A phenylalanine in a glycine-rich loop is the landmark of this site, and all three CDRs of the starting nanobody reach it. The target is an NAD-dependent epimerase/dehydratase family protein from Antarcticimicrobium luteum, or possibly one domain of it.

Target sequence: MSNYNRNLIHEASILRVTNTYRVGQAIKPGFGVIPTLVNALRTGDSFKIFGSGNMQRDYVNVVDVQRAIAAAIDAGGAGVVNIGTGRGTSINELIAEVQELSGRTLNVEYVEADKNEPTYYQLDISRAENALGWKPTVSLREGLTQILGMADLL

Starting nanobody: DVQLVESGGGLVNPGGSLRLSCAASGRTSSIGIMGWFRQAPGKEREFVVAINSQGYTYDAVSLEGRFTISRDNAKNTVYLQINSLRPEDTAVYYCASAQGPLYGDVEDPDDFDYWGQGTLVTVSS

Modelled complex:
Amino acid sequence: MSNYNRNLIHEASILRVTNTYRVGQAIKPGFGVIPTLVNALRTGDSFKIFGSGNMQRDYVNVVDVQRAIAAAIDAGGAGVVNIGTGRGTSINELIAEVQELSGRTLNVEYVEADKNEPTYYQLDISRAENALGWKPTVSLREGLTQILGMADLL
Amino acid sequence: DVQLVESGGGLVNPGGSLRLSCAASGRTSSIGIMGWFRQAPGKEREFVVAINSQGYTYDAVSLEGRFTISRDNAKNTVYLQINSLRPEDTAVYYCASAQGPLYGDVEDPDDFDYWGQGTLVTVSS
């Protein structure tokens, strides 16, 4: 009786996954920053930034999330583990990267934001490596290159 | 600021349908996304469906398309059509809006700026 809850805890893993993106993701403007950037490149529509564009997020490719799920199943009982790249990327950095890769210019418009967001973000992913033997394999640049290639924007 | 007022909740029989309304007022020109969340007793608030200013929609996959959002721009109002109601759909339904997430995560309630008070939907068991 007394050991029952301890065994259940040791067998559980909880993956806290950050901002996930995928190649072939449907482009619905306003639902995810990367699809919205791709749409703006395709159409020439204005890409609106609410705030300075310096707020950061960690963008992880779905392929690596799928690898983390598989690793968690194999490991069993890894506890709470963050899944991400460990690198924060700002909206301004995303725009610069997409423009460089595509050779195109986005029509960017800055608009005042209703709420503040933190400008710095770094997810600690060390437990994913230590407990699961997992680390990201797809860089954001690699992922963006694949997305732009599939959208015929290279 | 934006104010959101829901209406249309009530008691319905299983297999029935219900239409919820959410009227927006205030700085409505700044609204980029409107959507619906729900919270069943003892559960966390769950994303249902959203619509952006261009009319694109995003549905929670787990809800199997039984929930449809639409909008009336002239009235600054969005609607939630709920079909084939089941007892597990019993929840408080909340309307929410975001300025334009720059594209934030629509399924994360923390990315929404304004919330209505909620309207209760009860599906008899």

Residues are numbered sequentially along each chain, not by an antibody scheme. That phenylalanine is target Phe31, in the loop from Lys28 to Gly32. Binder CDR1 and CDR2 gather around it, while CDR3 extends toward target Val33, Phe50, Asp114 and Lys115.

All structures here are computed, and every effect on binding comes from a model's rating of the interface, not from measurement. Each round alters the parent sequence, meaning the best design so far, and is compared with it.

## Round 1: Tyr58Glu

Binder Tyr58, in CDR2, packs against target Phe31. Replacing it with glutamate is predicted to improve binding greatly, and the change enters the parent sequence.

Glu58 still touches Phe31, and it also lies against target Lys28 and forms a salt bridge with it. Binder Tyr56 settles onto both of these residues, although binder Arg27 loses its salt bridge to target Asp114. The gain probably comes from giving the lysine an opposite charge while keeping the phenyl ring covered.

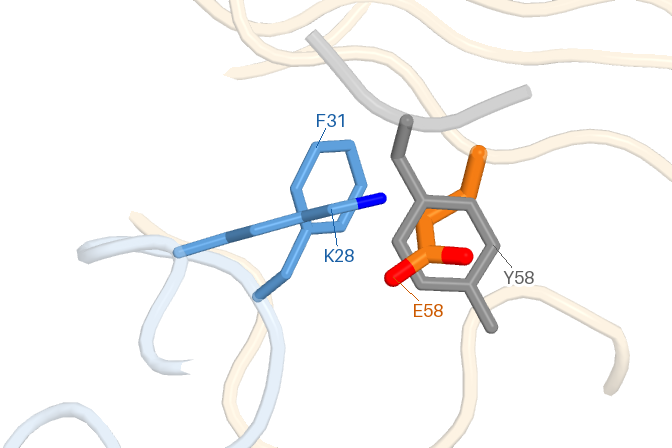
Tyr58Glu beside target Lys28 and Phe31, with the old side chain in gray, the new one in orange and target residues in blue. Here and below, any dashes link polar atoms that lie close in one sampled model; some don't hold up in repeat predictions, and the text doesn't count them.

## Round 2: Asn52Phe + Tyr103Ile

Asn52, in CDR2, hydrogen-bonds to the backbone of target Pro29 and rests on Phe31. Tyr103, in CDR3, packs against target Val33, Thr36, Phe47, Lys48 and Ile91, and hydrogen-bonds with the backbones of Val33 and Lys48. The pair of changes is expected to reduce affinity sharply and is dropped.

The model finds no reliable placement for this binder. Phenylalanine cannot supply asparagine's side-chain hydrogen bond, and isoleucine lacks tyrosine's reach and hydroxyl, so either change could be responsible.

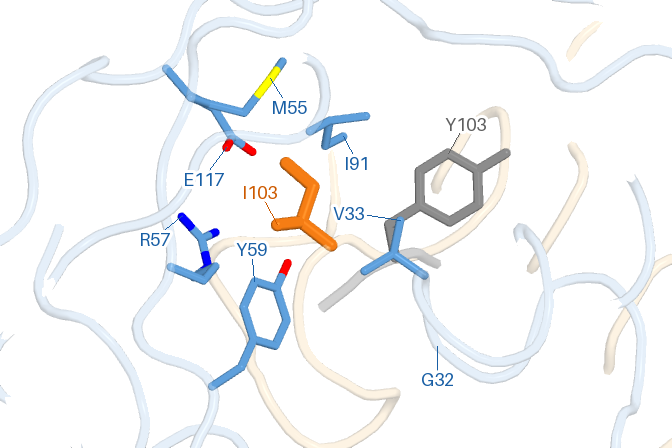
Tyr103Ile, shown with target Gly32, Val33, Met55, Arg57, Tyr59, Ile91 and Glu117.

## Round 3: Leu102Val

Leu102, in CDR3, makes backbone-to-backbone hydrogen bonds with target Gly30 and Gly32. The valine variant is inferior by the score, so the parent sequence stays as it is.

Val102 makes the same bonds, and the contacts leave the loss unexplained.

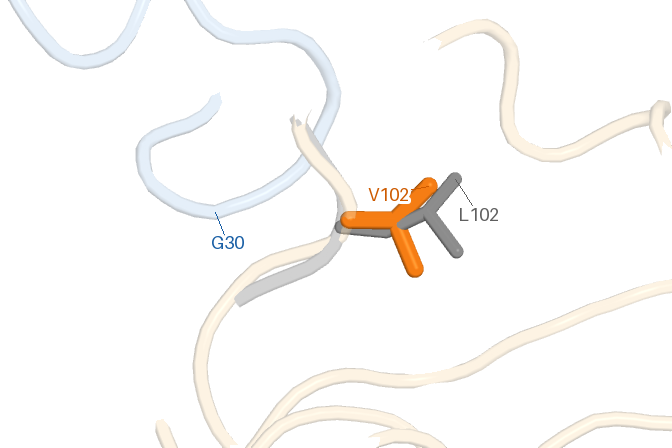
Leu102Val next to target Gly30.

## Round 4: Gly104Pro

Gly104, in CDR3, only grazes target Asn19, Gly32 and Arg57. Proline here is predicted to weaken binding severely and is not kept.

Pro104 brushes target Phe31 and Gly32. Binder Tyr103 gains contact with target Gly30 and Gly32, while binder Pro101 leaves Gly30 and Glu58 no longer packs on target Lys28. The loop may need glycine's small size or backbone freedom to seat its neighbours.

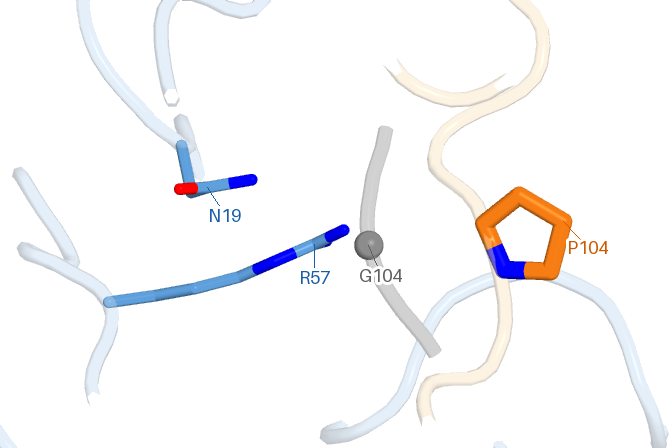
Gly104Pro with target Asn19 and Arg57.

## Round 5: Tyr56Arg

Tyr56, in CDR2, lies across target Lys28, Pro29 and Phe31. With arginine in its place, affinity is expected to fall, and the tyrosine stays.

Arg56 hardly reaches those residues. Binder Thr57 loses its backbone hydrogen bond to Lys28, and Glu58 loses its salt bridge, despite some new CDR3 contacts elsewhere. A flat ring probably suits this surface better than a flexible side chain that brings positive charge close to a lysine.

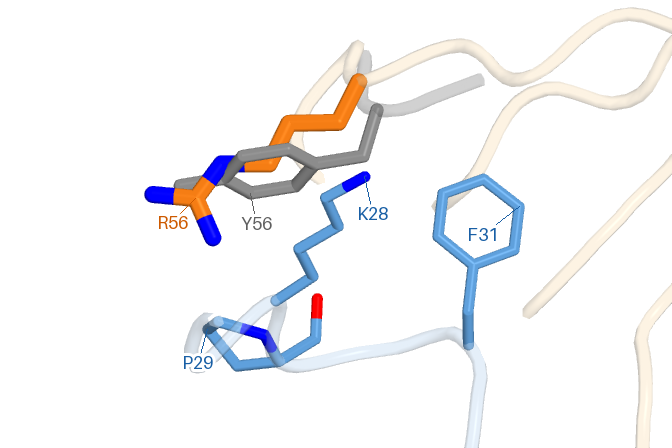
Tyr56Arg with target Lys28, Pro29 and Phe31.

## Round 6: Ile33Val

Binder Ile33, in CDR1, packs on target Phe31. Shortening it to valine is predicted to strengthen binding, and this variant becomes the parent sequence, with Glu58 retained.

The valine still packs on Phe31. No contacts are added, and binder Tyr103 and Asp113 stop packing on target Ile91 and Lys115, respectively. The smaller side chain may fit the ring more comfortably, but the contacts do not show why it is favored.

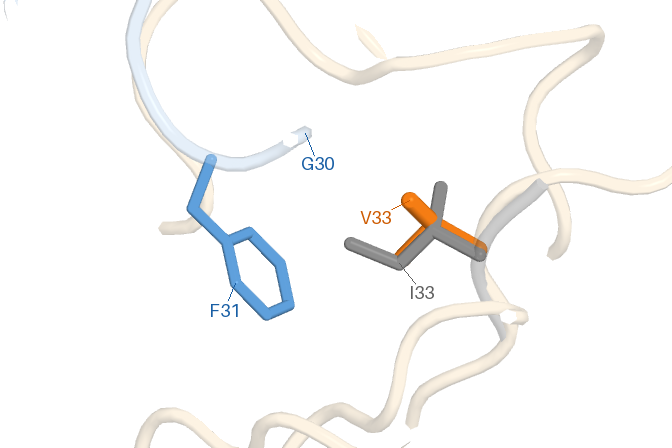
Ile33Val beside target Gly30 and Phe31.

## Round 7: Gln99Arg + Glu107Arg

In CDR3, Gln99 hydrogen-bonds to the backbone of target Asp114 and, through its own backbone, to Lys115. Glu107 has no consistent partner on the target. Together the arginines are predicted to impair binding, and neither is retained.

Arg99 trades the glutamine's bonds for packing on target Phe50, a hydrogen bond to the Glu112 backbone and a salt bridge with Asp114. Arg107 makes no lasting contact. Added positive charge may be unwelcome near target Arg6, Arg57 and Lys115, though the cost cannot be assigned to either change.

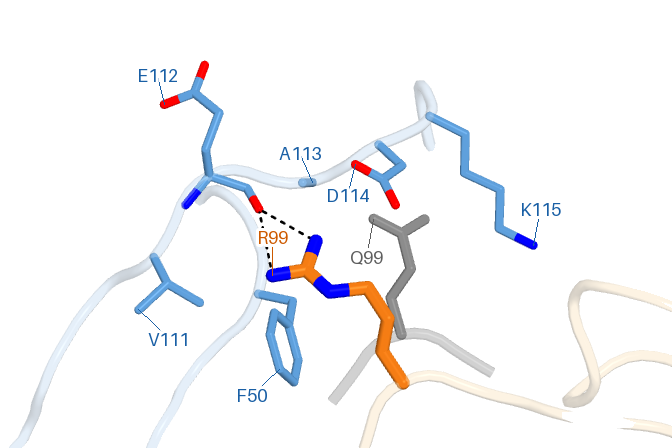
Gln99Arg with target Phe50 and the stretch from Val111 to Lys115.

## Round 8: Tyr103Arg + Asp108Met

Tyr103 sits against target Val33, Thr36, Phe47 and Lys48, while Asp108, also in CDR3, has no regular target contact. This design is far inferior by the score and is set aside.

The binder shifts on the target. Arg103 only skims target Arg57, Ile91 and Glu117, Met108 packs on target Tyr4, Asn5 and Asn19, and binder Asp113 loses its salt bridge to target Lys115. Losing the tyrosine's contacts is a plausible cause, but the methionine may contribute.

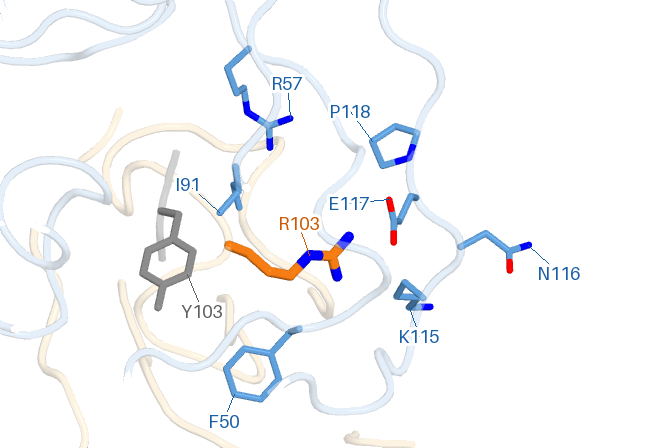
Tyr103Arg with target Phe50, Arg57, Ile91 and Lys115 to Pro118.

## Round 9: Leu102Gln

Leu102 holds target Gly30 and Gly32 through its backbone. Glutamine is expected to reduce affinity, leaving the parent sequence unchanged.

Gln102 preserves those bonds and adds packing on target Phe31, while binder Gln99 moves from target Lys115 toward Phe50 and Glu112. A polar amide may be a poor neighbour for the phenyl ring, but the contacts offer no clear explanation.

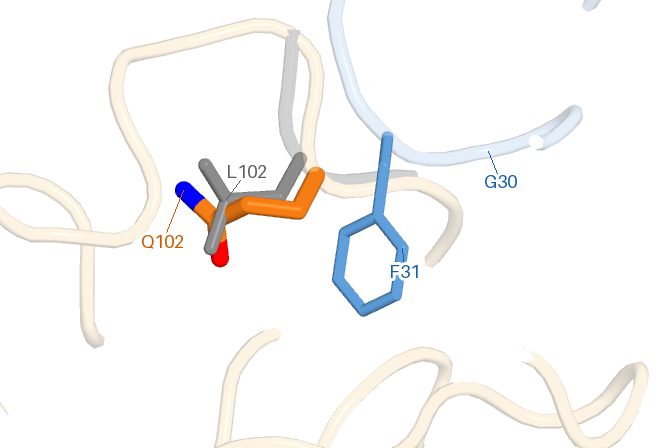
Leu102Gln beside target Gly30 and Phe31.

## Round 10: Glu58Gln

Glu58 packs on target Lys28 and Phe31 and pairs with the lysine's charge. Its neutral counterpart is predicted to weaken binding, so glutamate remains.

Gln58 keeps the Phe31 contact but offers Lys28 only a hydrogen bond. Because the two side chains are so similar in shape, this comparison suggests that the negative charge itself matters.

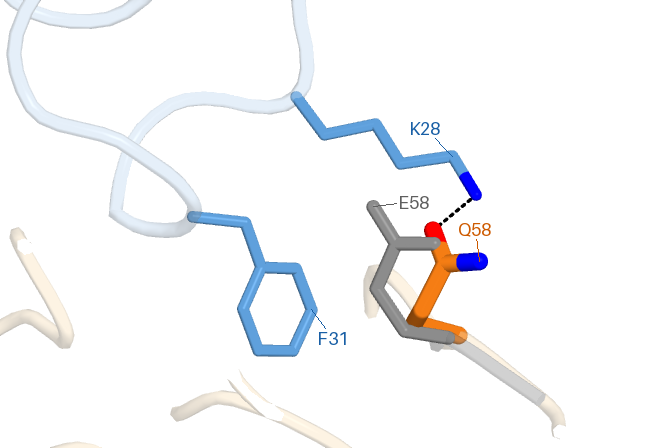
Glu58Gln with target Lys28 and Phe31.

## Round 11: Tyr103His

Tyr103 packs among target Val33, Thr36, Phe47 and Lys48 and bonds to the Val33 and Lys48 backbones. Histidine is predicted to impair binding heavily and is discarded.

His103 lies instead against target Met55, Arg57 and Ile91 and hydrogen-bonds to Tyr59. The whole binder moves, and CDR2 loses hydrogen bonds to target Lys28 and Pro29. This single change shows the position's importance in the model: a smaller, more polar ring apparently cannot replace tyrosine's combination of packing and hydrogen bonding.

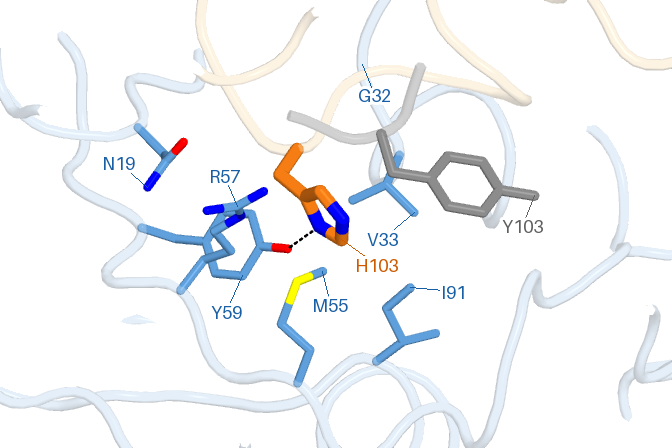
Tyr103His with target Asn19, Gly32, Val33, Met55, Arg57, Tyr59 and Ile91.

## Round 12: Leu102Gly

The backbone of Leu102 pairs with target Gly30 and Gly32. Removing its side chain is expected to reduce affinity drastically, and the change goes no further.

No dependable binding pose emerges. Glycine has the same backbone bonding groups, so a side chain may be needed to hold this part of CDR3 in shape.

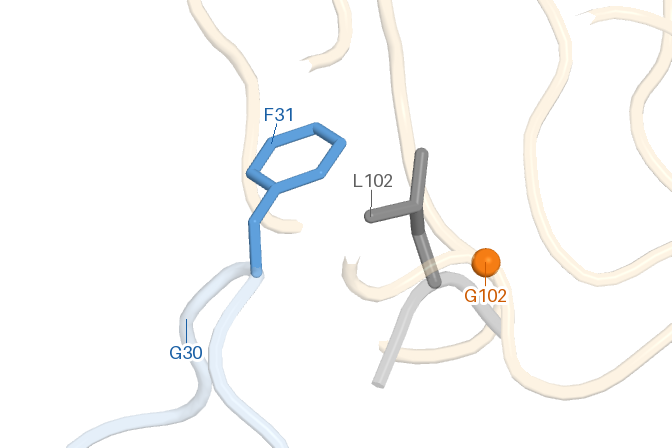
Leu102Gly near target Gly30 and Phe31.

## Round 13: Tyr56Trp

Tyr56 covers target Lys28, Pro29 and Phe31. Tryptophan leaves predicted binding essentially unchanged, and the parent sequence keeps tyrosine.

Trp56 packs on the same residues. Taken with the arginine result, this suggests that an aromatic face matters here and that a larger one adds little.

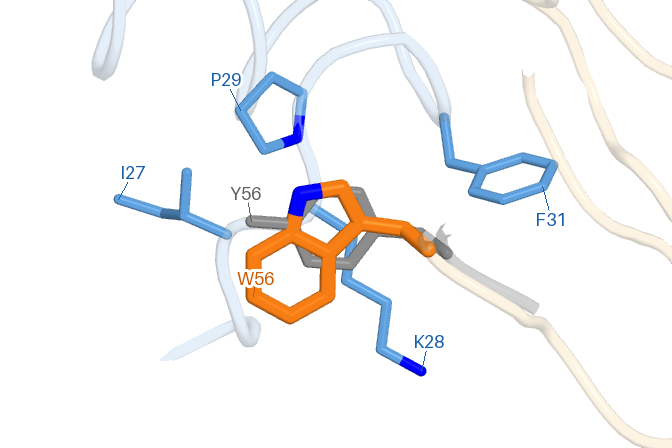
Tyr56Trp with target Ile27, Lys28, Pro29 and Phe31.

## Round 14: Gly100Asp

Gly100, in CDR3, is in faint contact with target Phe50. By the score, the aspartate variant is much inferior, and it is not carried forward.

Asp100 packs on Phe50, but the binder is displaced and CDR2 loses its hydrogen bonds to target Lys28 and Pro29. A carboxylate is a poor match for a phenyl ring, and there may be little room for any side chain.

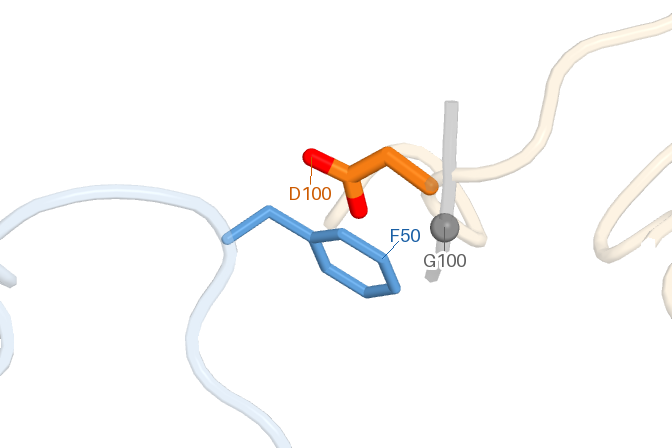
Gly100Asp against target Phe50.

## Round 15: Gly104Gln

Gly104 lies just within reach of target Asn19, Gly32 and Arg57. Glutamine is predicted to weaken binding greatly, so glycine is retained.

Gln104 packs on Asn19 and hydrogen-bonds to the backbone of target Thr20, while binder Gln99 loses its bond to target Lys115. Since both proline and glutamine fare badly, the likely requirement is glycine's compactness or flexibility, for which new contacts do not compensate.

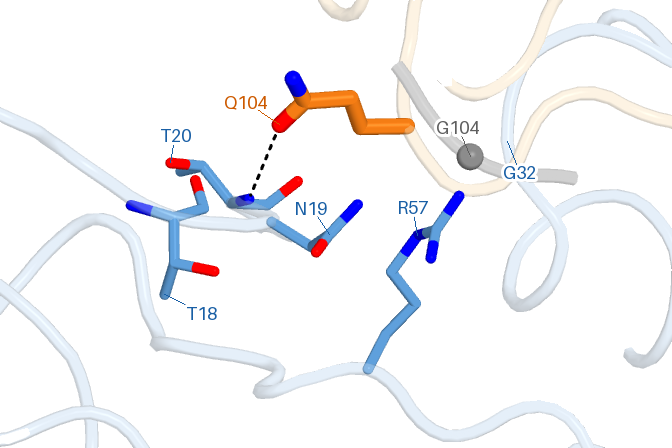
Gly104Gln with target Thr18, Asn19, Thr20, Gly32 and Arg57.

## Round 16: Leu102Val + Asp111Glu

Leu102 is bonded through its backbone to target Gly30 and Gly32, and Asp111, also in CDR3, forms a salt bridge with target Arg57. The combination is expected to enhance affinity, and both changes join the parent sequence.

Val102 and Glu111 keep the same interactions. Glutamate's extra length may give a better approach to Arg57, a tempting explanation because Leu102Val alone scored below its parent. That round preceded Ile33Val, however, and Asp111Glu is never tested alone, so the gain belongs to the pair.

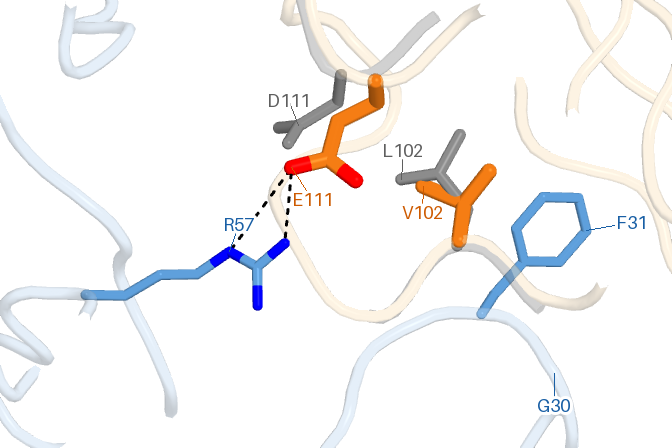
Leu102Val + Asp111Glu with target Gly30, Phe31 and Arg57.

## The resulting design

The best design overall carries Ile33Val + Tyr58Glu + Leu102Val + Asp111Glu. It is predicted to bind far more strongly than the starting nanobody, and its interface is modelled with confidence.

Final sequence: DVQLVESGGGLVNPGGSLRLSCAASGRTSSIGVMGWFRQAPGKEREFVVAINSQGYTEDAVSLEGRFTISRDNAKNTVYLQINSLRPEDTAVYYCASAQGPVYGDVEDPDEFDYWGQGTLVTVSS

In this model, binder Asp105 and Glu107 also form salt bridges with target Arg6, and Asp105, Asp108 and Pro109 pack on target Tyr4.

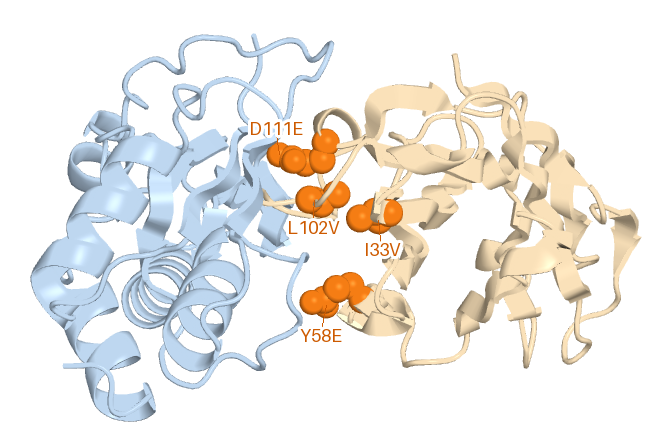
The whole final complex, with the target in pale blue, the binder in pale orange and side chains that differ from the start as orange spheres.

## What this target wants

The predictions favor a binder that surrounds target Phe31 and hydrogen-bonds to the backbone of its loop. On the binder, that means a compact valine at 33, Asn52 reaching target Pro29, and an aromatic ring at 56, either tyrosine or tryptophan. In CDR3 they favor tyrosine at 103, set against target Val33, Thr36, Phe47 and Lys48, and glycine at 100 and 104. Position 102 suits an aliphatic side chain: leucine, or valine when accompanied by Glu111.

Around this core, the predictions favor acidic binder residues facing the target's basic ones. The best-supported case is Glu58 with target Lys28. The final model also pairs Glu111 with Arg57, Asp113 with Lys115, and Asp105 and Glu107 with Arg6.

They disfavor replacing Tyr103 or either glycine, putting glycine or glutamine at 102, and removing the charge at 58. Every design with an added arginine also scores lower, though only Tyr56Arg is tested alone. Extra contacts are a poor guide here, since several variants gain them and still lose predicted affinity.